# Designing a nanobody against an archaeal glutaredoxin

The target, a glutaredoxin from a Candidatus Woesearchaeota archaeon: MVHNITLYQFEDCPFCAKVRAKLEELNLEYEKVNVSRDREDETRVVLREKSNVSTVPVIDIDGEFIGDSDPIIQKLESMG

The starting binder, a nanobody (VHH): QVQLVESGGGLVQAGGSLRLSCVVSGSYSSILREGWYRQAPGKQRELVAAILVHLGPLYVDSVKGRFTISKDNAKKTVYLQMNSLKPEDTADYFCNLKLNDPDNPEVWGQGTQVTVSS

The site on the target includes a helix bearing E42, T43, V46, L47 and K50, strand residues T6, Y8, E31 to N34 and F65, and loop residues E11, V35, S36 and D41. The binder's CDR2 lies against the helix and strands, its CDR3 runs beside target K32 to S36, and its R33 in CDR1 pairs with target D41 and E42.

All structures and binding effects here are computed predictions; none is a measurement. Residues are numbered sequentially along each chain, not by an antibody scheme. Every change is made in the binder and judged against the current lead, the best design so far.

## The strand around target N34 and the neighbouring helix

Trial 1 makes D101T in CDR3, where the aspartate only grazes target N34. In terms of predicted binding, this is an improvement over the starting design, and it becomes the current lead. The threonine is just as peripheral, but binder N100 gains a hydrogen bond to target N34. A small, branched side chain may help position the loop.

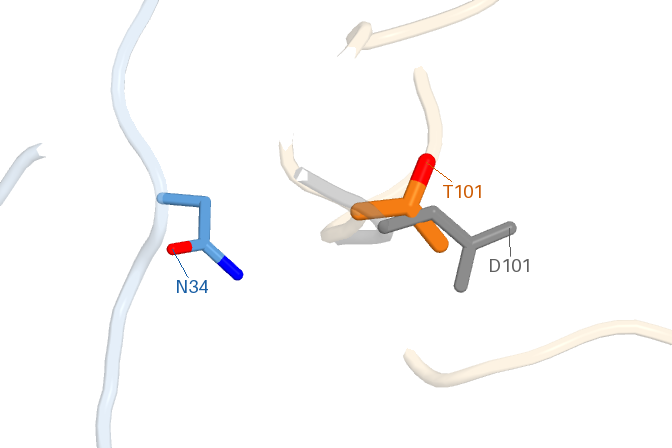
D101T beside target N34, with the old side chain in gray, the new one in orange and the target in blue. Throughout, dashed lines are the polar contacts of just the one model drawn; the description keeps to bonds found in a majority of the models.

Trial 2 tries L52M/T101W. Binder L52 packs against target E42 and V46, while T101 brushes target N34. With these changes, predicted affinity falls sharply. The methionine trades E42 for target T43, binder Y37 loses its hydrogen bond to E42, and the tryptophan adds no real contact. Disturbance around E42 may contribute, but the changes cannot be separated.

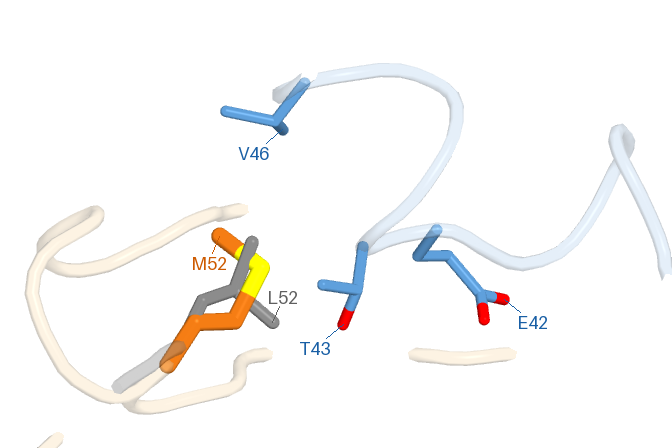
L52M with target E42, T43 and V46.

Trial 3 brings L32V/V53R. Binder L32 lightly touches target V33, N34, V35 and T43, and binder V53 rests on target V33. If the pair is introduced, the predicted verdict is improvement, so both carry forward. Binder V32 now packs against target V33, while R53 forms a salt bridge with target E31. The pair seems to keep a nonpolar contact while adding a charged one.

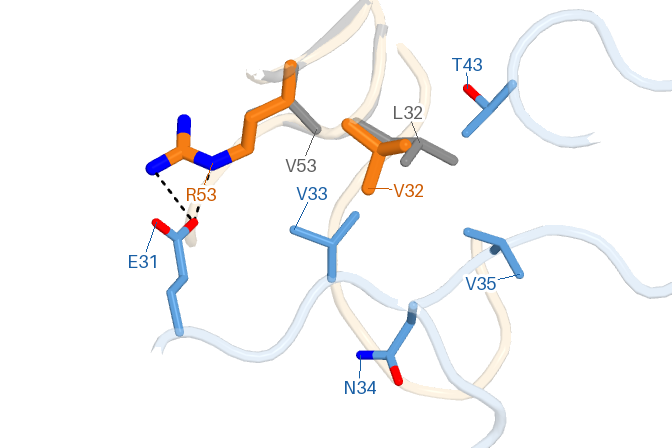
L32V/V53R with target E31, V33, N34, V35 and T43.

Trial 4 tests V32H/T101N, replacing the valine on target V33 and the threonine near target N34. Applied to the current lead, it yields a much looser binder in the prediction. The histidine hydrogen-bonds to target T43 and the N34 backbone and packs against V35 and T43, but leaves V33. N101 stays peripheral, and binder N100 loses one bond to N34. The new polar contacts apparently do not repay these losses.

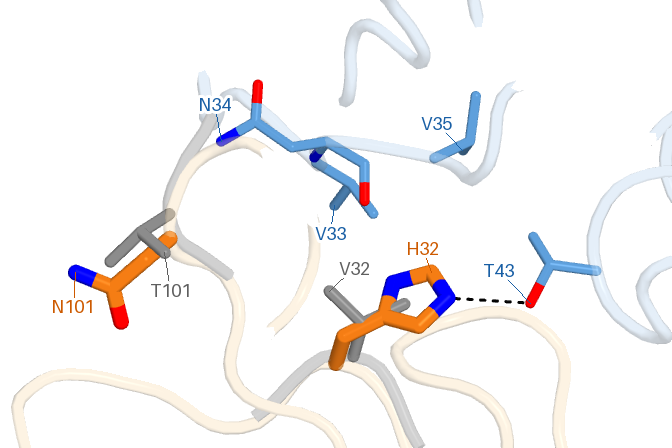
V32H/T101N with target V33, N34, V35 and T43.

## Charged residues and the CDR3 backbone contacts

Trial 5 is K98E, reversing the charge of a CDR3 lysine that forms a salt bridge with target D41. For predicted binding, it is neither a gain nor a loss, and the current lead stays. Binder E98 and E106 both end up near the like-charged D41, so the contacts do not explain the tolerance. Perhaps water screens these charges.

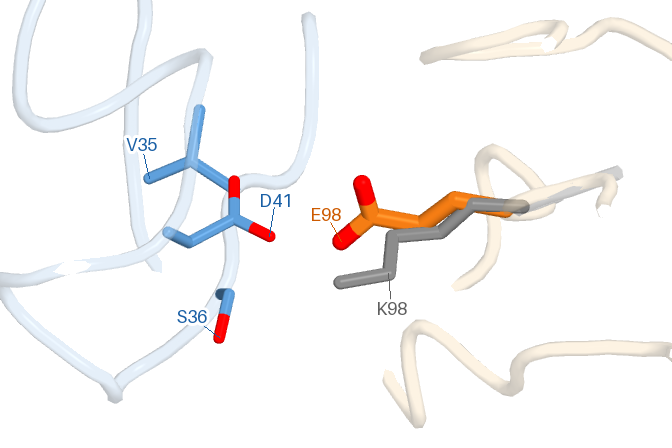
K98E with target V35, S36 and D41.

Trial 6 combines R53T/N100Q. Binder R53 pairs with target E31, and N100 hydrogen-bonds to target N34 and the K32 and N34 backbone. Once the binder is modified this way, its computed affinity drops steeply. The threonine only skims target Y8. The glutamine still reaches the backbone and packs against target V33, but loses the other N34 bonds, and binder P102 leaves target E11. The lost salt bridge, the longer amide or both could be responsible.

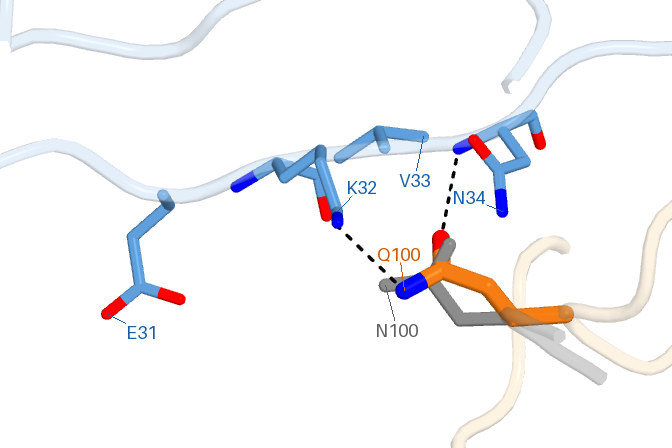
N100Q with target E31, K32, V33 and N34.

## The patch around target Y8 and V46

Trial 7 makes L55M/P102Q. Binder L55 sits among target Y8, V46, L47, K50 and F65, and P102 lies against target E11. The predicted verdict is impairment. Yet the methionine keeps those neighbours and adds target T43, the glutamine keeps E11 and hydrogen-bonds to target D12, and binder D103 pairs with target R37. The contacts do not explain the decline, though both new side chains are more flexible and may cost more to order.

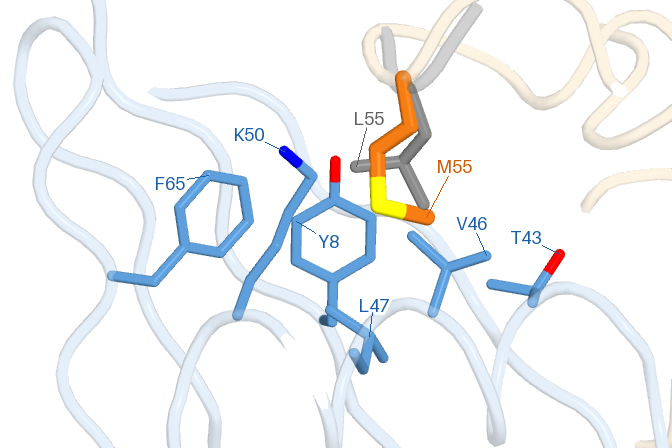
L55M with target Y8, T43, V46, L47, K50 and F65.

Trial 8 tries L52H/L55F, replacing the leucine on target E42 and V46 and the leucine in the Y8 patch. This yields a far looser predicted binder. The complex cannot be modelled reliably, so its contacts are unknown. Rigid rings may fit poorly where branched aliphatic chains sat.

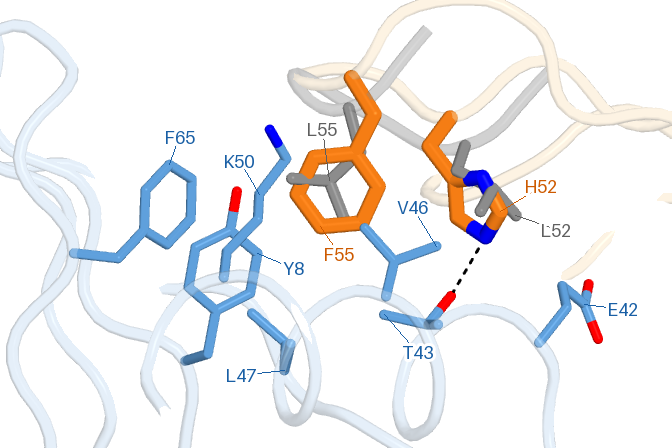
L52H/L55F with target Y8, E42, T43, V46, L47, K50 and F65.

## Target D41, target N34 and the interface rim

Trial 9 tests K98E/D103T. Binder K98 pairs with target D41, whereas D103 has no lasting target contact. In terms of expected binding, the variant is level with the current lead and is not kept. E98 again sits near D41, and T103 makes no consistent contact, suggesting that neither position bears much load.

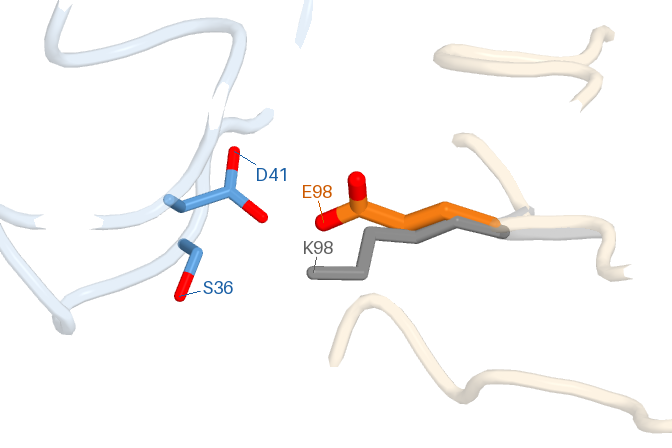
K98E with target S36 and D41.

Trial 10 brings V32D/N100W, altering the valine against target V33 and the asparagine bonded to target K32 and N34. Predicted affinity falls a long way, and no trustworthy binding arrangement emerges. Plausibly a carboxylate is unwelcome at a nonpolar contact, and a bulky indole cannot reproduce the amide's hydrogen bonds.

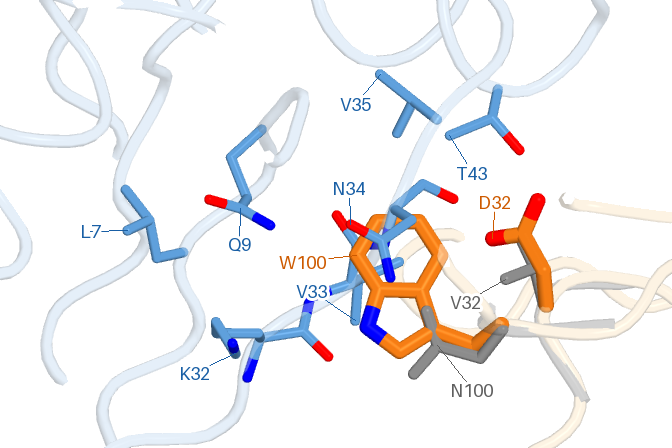
V32D/N100W, overlaid on the earlier design's pose, with target L7, Q9, K32, V33, N34, V35 and T43.

Trial 11 makes P57T/P105E, replacing prolines in CDR2 and CDR3 that have no persistent target contact. The computed verdict is improvement, and both changes join the current lead. Neither new residue engages the target consistently, and binder H54 even loses its packing against target E31. The contacts offer no explanation; removing the prolines may let the loops settle more comfortably.

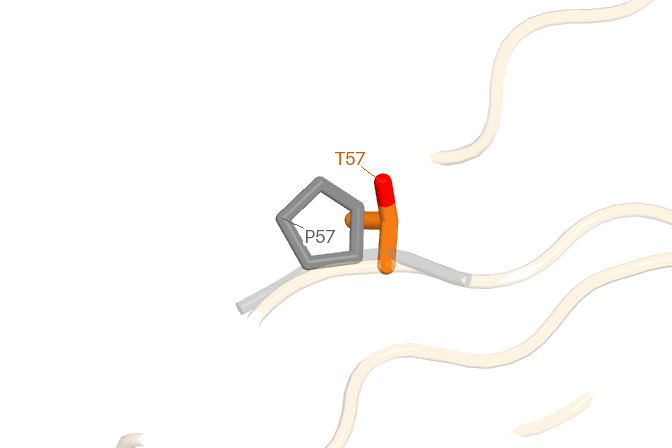
P57T, with no target residue near enough to be drawn.

Trial 12 is T101K. In the current lead, binder T101 makes a backbone hydrogen bond to target N34. The change yields a looser binder in the model. The lysine loses hold of the target and binder P102 leaves target E11, although binder H54, N100 and N104 each gain a contact. This isolated change supports the idea that compact threonine shapes the loop better than a long chain does.

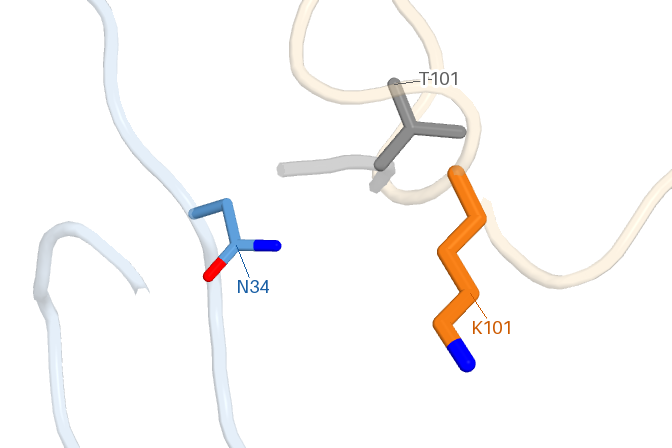
T101K beside target N34.

## CDR2 packing and the CDR3 amides

Trial 13 combines L55D/K98R, changing the leucine in the target's Y8 patch and the lysine paired with target D41. For predicted binding, this is a large step backward, with no dependable model of the complex. Since arginine keeps the charge and position 98 tolerates even reversal, the likelier cause is aspartate in a mostly nonpolar patch.

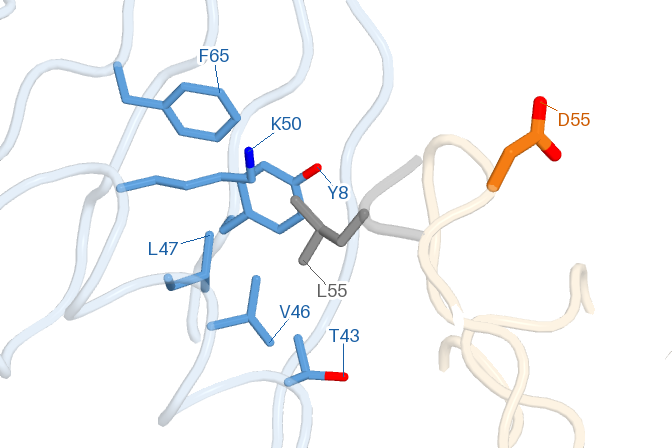
L55D, overlaid on the earlier design's pose, with target Y8, T43, V46, L47, K50 and F65.

Trial 14 tries L58I/N104F. Binder L58 packs against target E42, while N104 hydrogen-bonds to the backbone of target N34 and S36 and rests on V35. Modelled affinity falls. The isoleucine keeps E42, but binder L52 loses it. The phenylalanine lies against target N34, V35 and S36 without hydrogen bonds, and may cover polar backbone groups that it cannot satisfy.

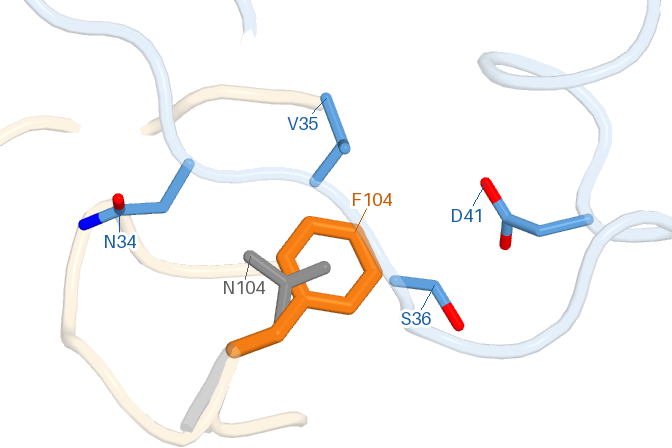
N104F with target N34, V35, S36 and D41.

Trial 15 tests R53H/N100Y, replacing the arginine paired with target E31 and the asparagine bonded to target K32 and N34. The predicted verdict is severe impairment, and the binder's placement is too uncertain to read contacts from. Histidine is shorter than arginine and usually neutral, while tyrosine is probably too large for the asparagine's place.

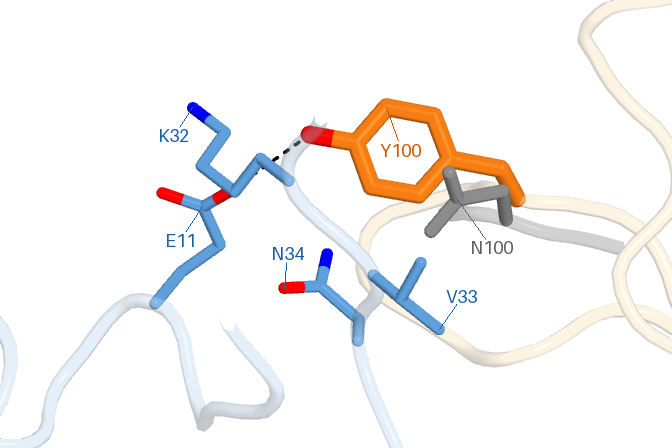
N100Y with target E11, K32, V33 and N34.

Trial 16 brings L55M/T101L, changing the leucine in the Y8 patch and the threonine whose backbone bonds to target N34. It yields a much looser predicted binder. The methionine again adds target T43, and binder H54 and L58 gain packing. However, L101 only grazes target E11 and N34, and binder P102 leaves E11. As with lysine, a larger residue at 101 may unsettle CDR3, though the methionine could share the blame.

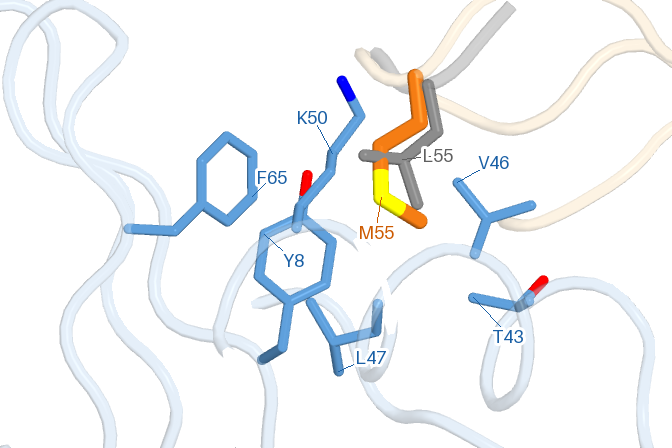
L55M with target Y8, T43, V46, L47, K50 and F65.

## Target S36, D41 and E42

Trial 17 applies K98E to the current lead, in which the lysine still pairs with target D41. In terms of predicted binding, it is neither better nor worse, and it is not kept. E98 sits near D41, and binder N104 shifts a hydrogen bond from the backbone of target S36 to that of V35, losing its V35 packing. The salt bridge again looks dispensable.

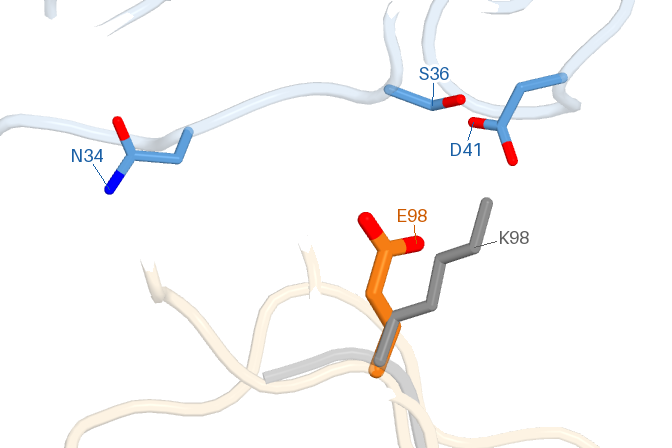
K98E with target N34, S36 and D41.

Trial 18 makes L58V/N104G, shortening the leucine on target E42 and removing the amide that reaches target N34 and S36. Computed affinity holds steady, so the current lead stays. The valine just brushes target V46, and the glycine has no lasting contact. The original contacts therefore seem inessential, and the loss in trial 14 may owe more to poor fit than to missing hydrogen bonds.

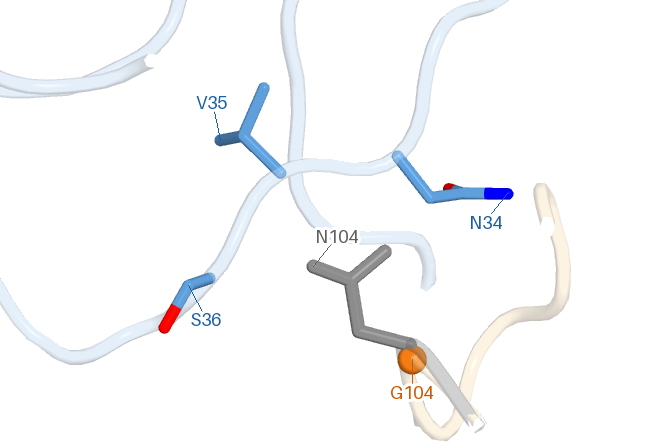
N104G with target N34, V35 and S36.

Trial 19 tries R33Y/L55A. Binder R33 forms salt bridges with target D41 and E42, and L55 fills the Y8 patch. The predicted verdict is major impairment. The tyrosine merely packs against E42, the alanine hardly reaches target Y8, V46 and K50, and binder L52 shifts from E42 to target T43. Charge pairing and nonpolar packing are lost together, so their shares remain unknown.

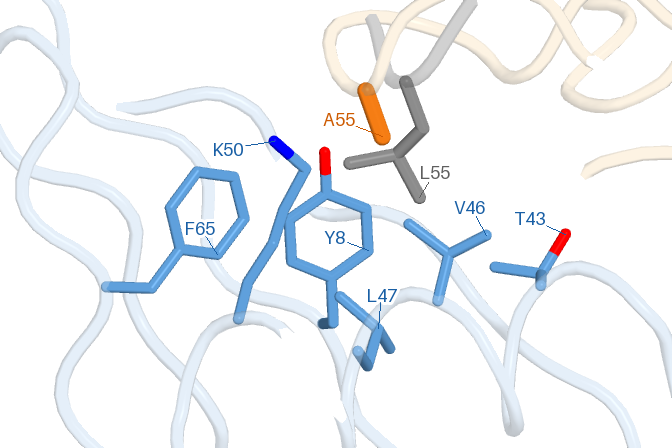
L55A with target Y8, T43, V46, L47, K50 and F65.

## What this target wants from a binder

The best design comes from trial 11 and carries L32V/V53R/P57T/D101T/P105E. It is predicted to bind far better than the starting design, and its interface is modelled with confidence.

Its sequence: QVQLVESGGGLVQAGGSLRLSCVVSGSYSSIVREGWYRQAPGKQRELVAAILRHLGTLYVDSVKGRFTISKDNAKKTVYLQMNSLKPEDTADYFCNLKLNTPDNEEVWGQGTQVTVSS

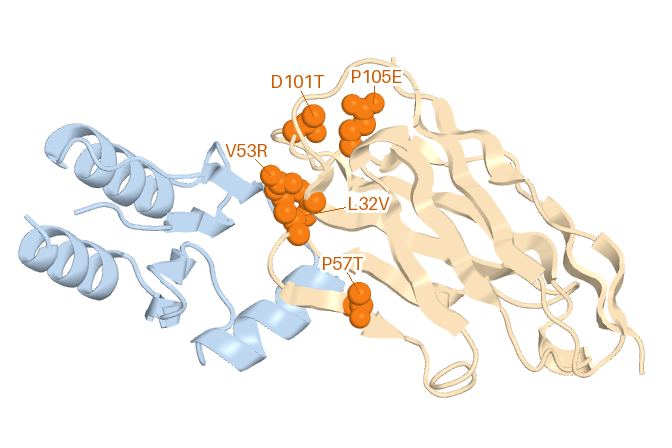
The final complex, with the target in pale blue, the binder in pale orange and side chains that differ from the start as orange spheres.

The predictions favor branched nonpolar side chains at the core: binder L55 among target Y8, V46, L47, K50 and F65, binder L52 against target E42 and V46, and binder V32 against target V33. Around these they favor arginines facing acids, with binder R33 at target D41 and E42 and binder R53 at target E31. Along the target's K32 to N34 strand, they favor the short amide of binder N100 followed by compact T101. Most of this evidence comes from paired changes, and only position 101 among these was tested alone.

Binder positions 98 and 103 appear tolerant, 58 and 104 accept smaller residues together, and replacing both prolines at 57 and 105 is predicted to help. The predictions argue against rings, methionine, charge or truncation at 55, polar residues at 32, and larger side chains at 100 or 101. They also caution against chasing extra contacts, since several variants gain them and are still expected to bind less well.